Nanobody design against a polyhydroxyalkanoic acid synthase

The site on this alphaproteobacterial polyhydroxyalkanoic acid synthase mixes oily and charged surfaces: methionine, leucine and phenylalanine lie close to lysine, arginine and glutamate. A binder has to bury the former without stranding the latter. All structures and binding outcomes here are computed predictions, and none comes from an assay.

Target sequence: MAETIKVDIPHKLGRPGARQRIDEGFAKLRQDMLGGMVKFEDTWTGDHLDFRARVMGQTVTGRLDILEEHVHVEVDLPMFLASIAEKLKGRLRKEGQVLLEKK

Starting nanobody: EVQLQASGGGLVQAGGSLRLSCAASRSLSDLLIMGWYRQAPGKQRELVASILTTGRTYYPDSVKGRFAISRDNAENTVYLQMNSLKPEDTAVYYCNTIGFGLRSFWGQGTQVTVSS

Predicted structure:
Amino acid sequence: MAETIKVDIPHKLGRPGARQRIDEGFAKLRQDMLGGMVKFEDTWTGDHLDFRARVMGQTVTGRLDILEEHVHVEVDLPMFLASIAEKLKGRLRKEGQVLLEKK
Amino acid sequence: EVQLQASGGGLVQAGGSLRLSCAASRSLSDLLIMGWYRQAPGKQRELVASILTTGRTYYPDSVKGRFAISRDNAENTVYLQMNSLKPEDTAVYYCNTIGFGLRSFWGQGTQVTVSS
């Protein structure tokens, strides 16, 4: 593992609401990556999610914890992807903010 | 939404070269990673090259040293230069990208046939 990016995303959905939005987001991500070239696995333990993806020859792992007022996300990047870590961190923050917006 | 148009396939004799092109409908700087895959009849699609938005490249051993992926930001195009082609390189070649929304997009395939 070359680098782990960490992002905190605020929300006002309550834990169950945030959980539902994240489930929907990962379900959509799974569907959008169909075609056999990206394998995506996710496993919940309470309000903790572990995930794993294989993308263009690279394995990416991560975890997510749902808290009352924010969601904490960590993504482990292999060496190949380390050079884009800041771009990925920024995008993850932006996509997470959209996903967890109230409504 | 990203549309990819792959081209440049054809028939070539063993030892020859071809260059594949993959034109993207948006700036390459908006795409995290682009790659080329190939699929021969009866086989699973396999990665043959990938390139990050930063220019870093990856190749599996089966093509390393023979294939080179590159990008041209001005043309929004990624290239796969294939040298020293072998009959076992015969396949349909596809380009693929993952954008910043973490969605995967595929181009149409282009046939490469290498005769002995």

Numbering is sequential along each chain. Every change is in the binder, and each variant is built on and compared with the best design so far.

The CDR2 variant p.Arg56Lys is predicted to bind about as tightly as the start. Lysine stays against target Phe80 but loses arginine's hydrogen bond to the backbone of target Met79, suggesting that this bond matters little. Arginine stays.

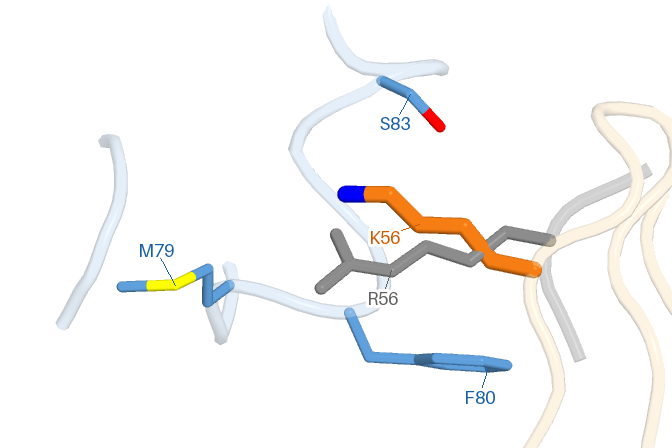
p.Arg56Lys beside target Met79, Phe80 and Ser83, with the old side chain gray, the new one orange and target residues blue. Here and below, any dashes link polar atoms that lie close in one sampled model; the text follows the consensus of the predictions, so the two can differ.

In CDR3, p.Leu102Phe is predicted to bind more tightly. Leucine only grazes target Leu29, whereas phenylalanine rests against helical residues Arg91 and Leu92 of the target. The larger ring probably covers nonpolar surface that leucine misses, including arginine's hydrocarbon stem. Phe102 is carried forward.

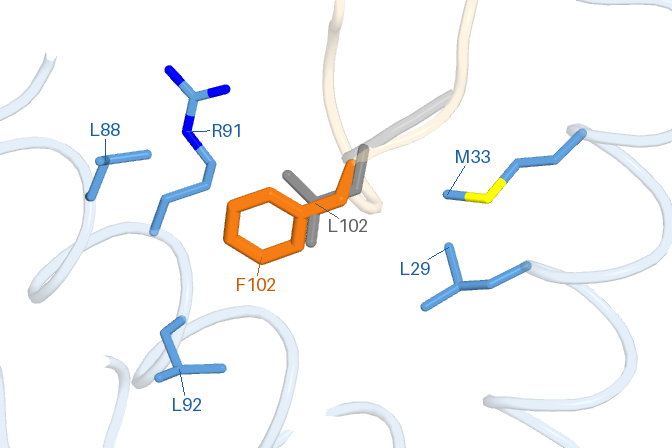
p.Leu102Phe among target Leu29, Met33, Leu88, Arg91 and Leu92.

The CDR2 variant p.Thr57Val/p.Tyr58Lys is expected to be a stronger binder. Position 57 remains at the fringe of target Phe80, and lysine replaces tyrosine against that ring. Binder Arg56 gains a hydrogen bond to the Phe80 backbone, while binder Ser50 loses its packing with target Met56. These small shifts offer no clear explanation, and neither change can be credited alone. Both are kept.

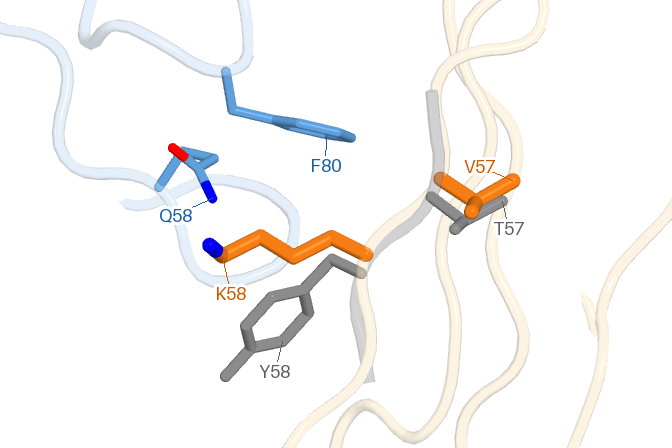
p.Thr57Val/p.Tyr58Lys with target Gln58 and Phe80.

With p.Phe100Tyr in CDR3, predicted binding is essentially unchanged. Either ring only skims target Arg91 and Glu95, so the added hydroxyl seems to find little to do. Phe100 remains.

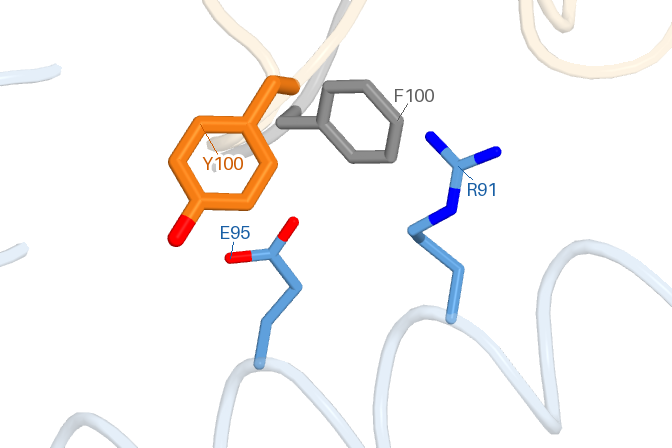
p.Phe100Tyr near target Arg91 and Glu95.

Also in CDR3, p.Ser104Ala is level by the score. Serine's backbone hydrogen bond to target Asp32 fades to a faint contact, apparently at little cost. The change is not adopted.

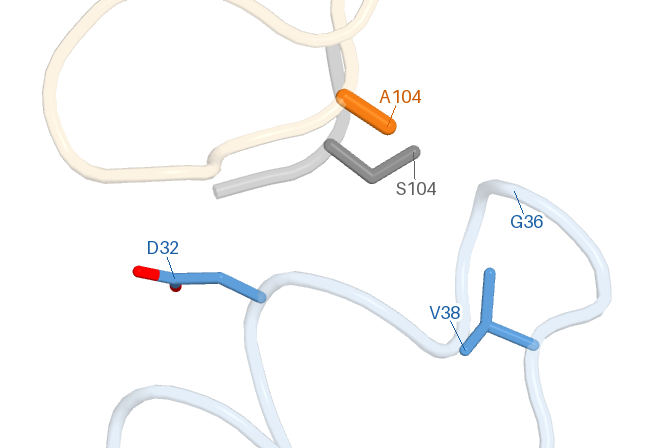
p.Ser104Ala near target Asp32, Gly36 and Val38.

The variant p.Arg56Tyr/p.Phe100Leu is predicted to bind much more weakly. Tyr56 still meets target Phe80 but lacks arginine's hydrogen bonds to the Met79 and Phe80 backbone, while Leu100 reaches target Lys87. The pose shifts, breaking the bonds from binder Asp30 to target Arg91 and from binder Thr54 to target Ser83. A rigid ring at 56 may fit poorly, though its effect is not isolated. Both changes are dropped.

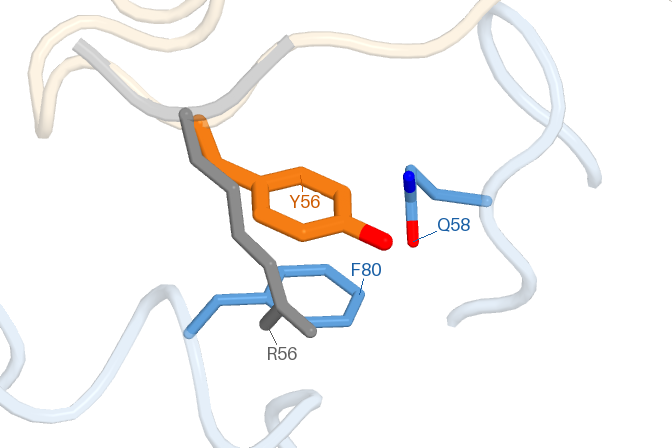
p.Arg56Tyr with target Gln58 and Phe80, the old binder laid onto the new pose.

Pairing CDR1 and CDR3 changes, p.Leu32Phe/p.Ile98Leu is far inferior by the score. Position 32 leaves target Lys87 and Arg91 for Val55, Leu81 and Ile84, and position 98 leaves target Val55 for Met33 and Val38. In the shifted pose, binder Tyr37 and Leu47 lose target Met56. Both replacements are hydrophobic, so shape is the likelier problem. Neither is kept.

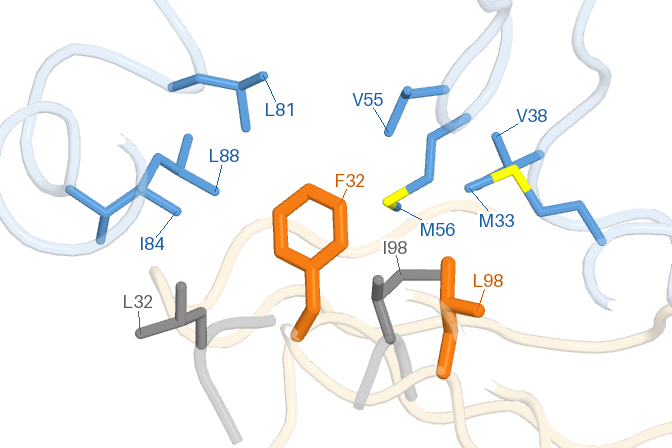
p.Leu32Phe/p.Ile98Leu among target Met33, Val38, Val55, Met56, Leu81, Ile84 and Leu88.

The CDR2 change p.Ser50Phe is expected to hurt binding. The ring presses against target Met56 and Phe80, which serine only brushes, but binder Asn96 loses its contact with Met56. Extra bulk may crowd an already occupied space, and serine stays.

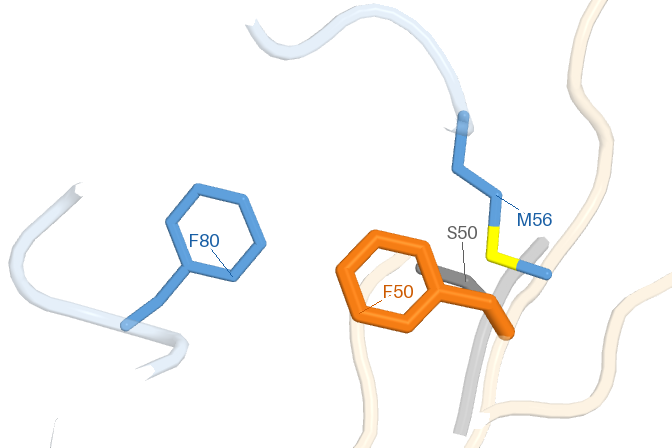
p.Ser50Phe with target Met56 and Phe80.

The CDR3 variant p.Phe102Ser/p.Ser104Thr is expected to be a much weaker binder. In the best design so far, Phe102 contacts target Leu88, Arg91, Leu92 and Glu95, and the Ser104 backbone bonds to target Asp32. The variant cannot be placed reliably, so its contacts are unknown. Losing the ring is a plausible cause, and the pair is discarded.

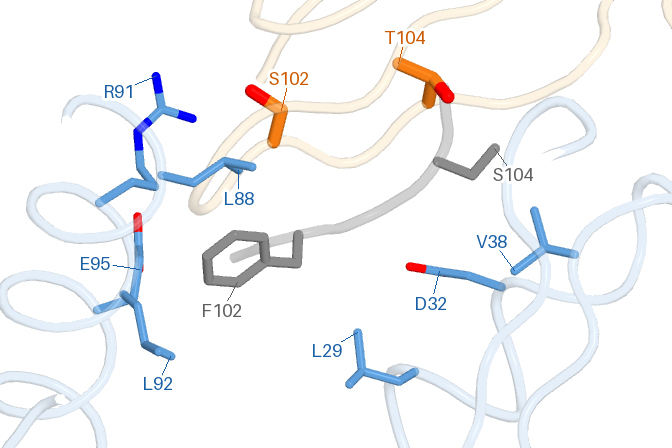
p.Phe102Ser/p.Ser104Thr laid onto the earlier design's pose, with target Asp32, Leu88, Arg91, Leu92 and Glu95.

For p.Phe100Val, predicted binding is about the same. Valine keeps a glancing contact with target Glu95 and gives up the one with Arg91. Like tyrosine, it suggests that this position contributes little. Phe100 stays.

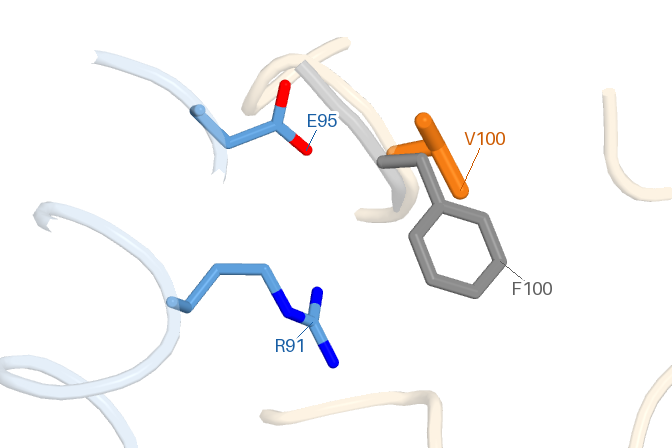
p.Phe100Val near target Arg91 and Glu95.

In CDR2, p.Thr53Val/p.Thr54Asn is superior by the score. Val53 keeps threonine's contact with target Lys87 and adds Ile84. Asn54 hydrogen-bonds to both the side chain and backbone of target Ser83, where threonine reaches only the side chain. Better nonpolar and polar matching to this helix may together outweigh the loss of binder Arg56's bonds to the target backbone. Both changes are carried forward.

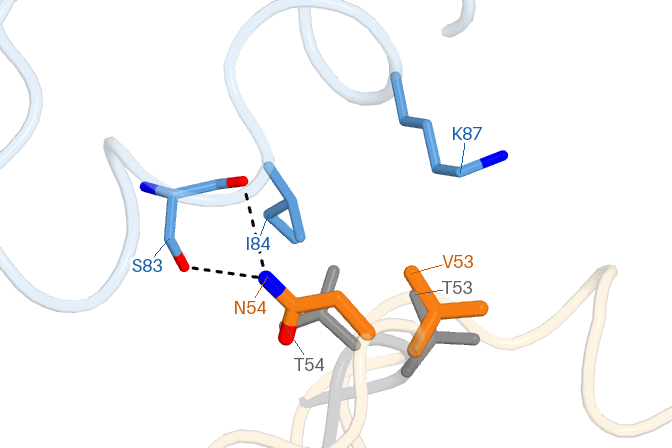
p.Thr53Val/p.Thr54Asn with target Ser83, Ile84 and Lys87.

The CDR3 variant p.Gly101Asp is predicted to bind more weakly. Glycine's backbone hydrogen bond to target Glu95 disappears, and binder Asp30 and Leu32 both lose target Arg91. Aspartate may be repelled by the glutamate, or may disfavor a loop shape that glycine allows. Glycine is retained.

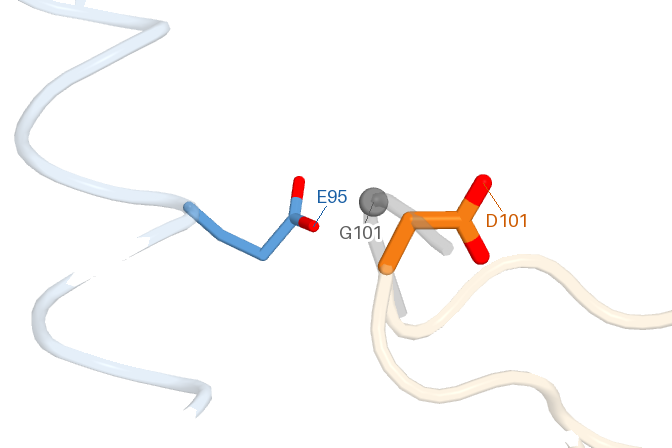
p.Gly101Asp beside target Glu95.

The combination p.Ile33Phe/p.Phe102Asn is predicted to bind far more weakly. Beforehand, Ile33 in CDR1 lies against target Met56 and Leu81, and Phe102 against target Arg91, Leu92 and Glu95. No dependable pose emerges for the variant. A polar residue at 102 again accompanies a large loss, although bulk at 33 could contribute. Neither change is kept.

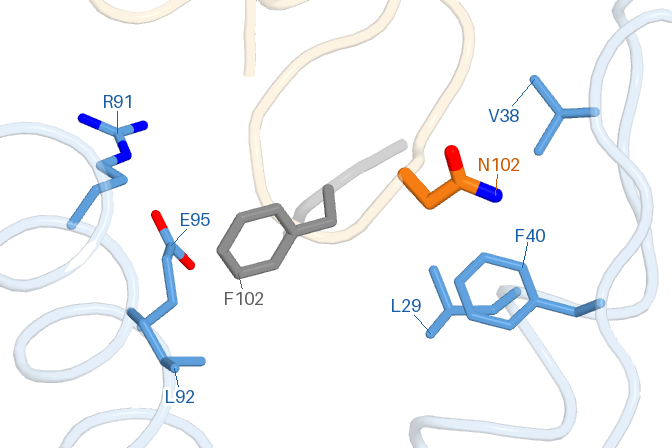
p.Phe102Asn with target Leu29, Val38, Phe40, Arg91, Leu92 and Glu95.

The variant p.Gly35Asn/p.Gly101Asp is expected to be a weaker binder. In CDR1, Asn35 adds only a light touch on target Leu34 to glycine's marginal contact with target Met56. Asp101 again loses the bond to target Glu95, which may suffice to explain the result. Both glycines stay.

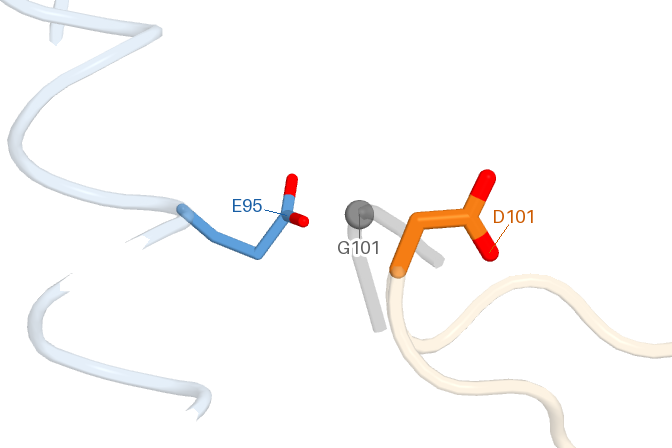
p.Gly101Asp and target Glu95.

Next, p.Gly101Asp/p.Ser104Thr is inferior by the score. Thr104, like serine here, merely brushes target Val38. The bond from position 101 to target Glu95 is lost, as are the contacts of binder Asp30 and Leu32 with target Arg91, matching the pattern for Asp101 alone. The pair is dropped.

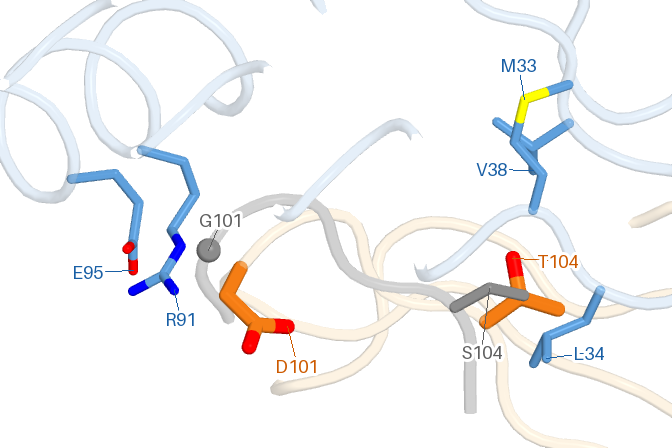
p.Gly101Asp/p.Ser104Thr with target Met33, Leu34, Val38, Arg91 and Glu95.

Alone, p.Ser104Thr leaves predicted binding about where it is. Threonine adds only faint contacts with target Asp32 and Met33 to the one with Val38. This points to Asp101 and Ser102 as the likely liabilities in its earlier pairings. Ser104 remains.

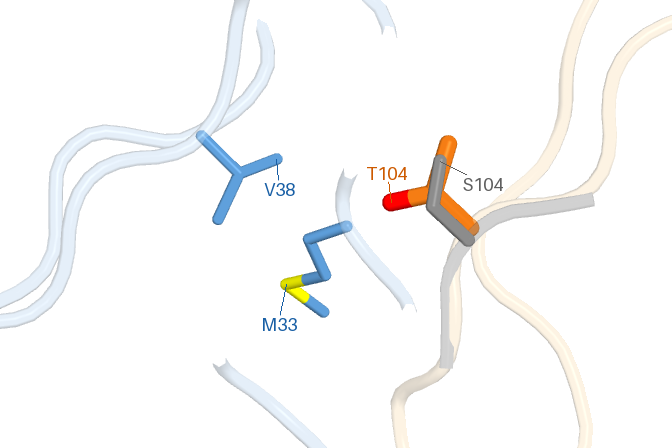
p.Ser104Thr near target Met33 and Val38.

The CDR2 variant p.Leu52Ser/p.Arg56Thr is expected to hurt binding greatly. Leu52 spans target Phe80, Leu81 and Ile84, whereas serine reaches only Phe80, and position 56 moves from target Ser83 to Phe80. The pose shifts, and binder Leu32 loses target Lys87 and Leu88. Uncovering the oily patch is a plausible cause, but the two changes are not separated. Neither is adopted.

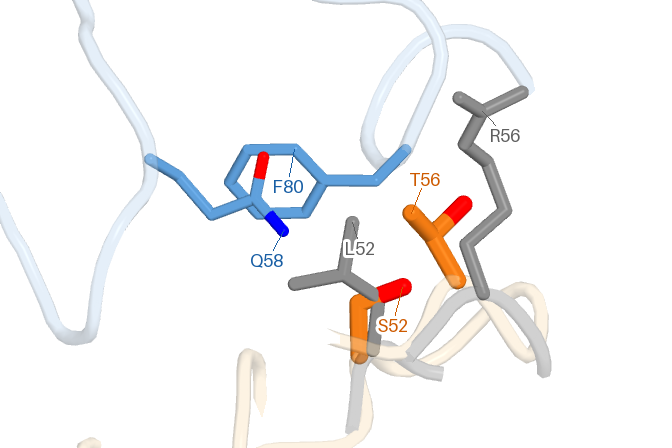
p.Leu52Ser/p.Arg56Thr with target Gln58 and Phe80, the old binder laid onto the new pose.

The best design overall carries p.Thr53Val/p.Thr54Asn/p.Thr57Val/p.Tyr58Lys/p.Leu102Phe. It is predicted to bind much more tightly than the start, with moderate confidence in the modelled interface.

Final sequence: EVQLQASGGGLVQAGGSLRLSCAASRSLSDLLIMGWYRQAPGKQRELVASILVNGRVKYPDSVKGRFAISRDNAENTVYLQMNSLKPEDTAVYYCNTIGFGFRSFWGQGTQVTVSS

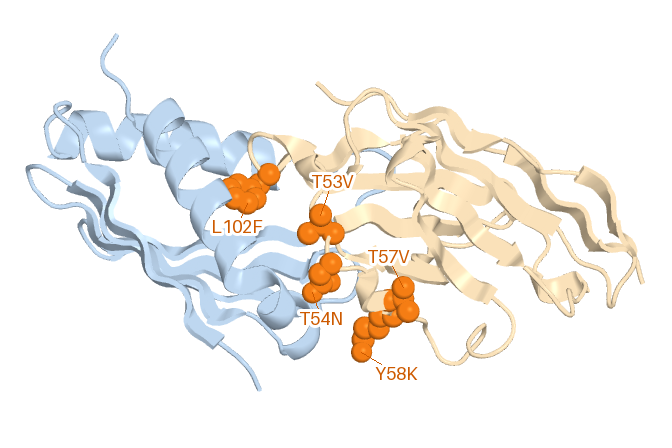
The whole final complex, with the target pale blue, the binder pale orange and side chains that differ from the start as orange spheres.

For this target, the predictions favor well-fitted hydrophobic side chains along its helical face: binder Phe102 against Arg91 and Leu92, binder Leu52 against Phe80, Leu81 and Ile84, and binder Leu32 and Val53 around Lys87. Binder Ile33, Ile98 and framework residues including Tyr37 and Leu47 cover the neighboring target Met37, Val55 and Met56. The favored polar contacts run from an amide at binder position 54 to target Ser83, and from the backbones of binder Gly101 and Asp30 to target Glu95 and Arg91, respectively. Binder Val57 and Lys58 are favored as a pair, while positions 100 and 104 tolerate the single changes tried.

The predictions argue against aspartate at binder position 101 and a bulky ring at 50. On the less certain evidence of paired changes, they also disfavor small polar residues at 52 or 102 and aromatic rings at 32, 33 or 56.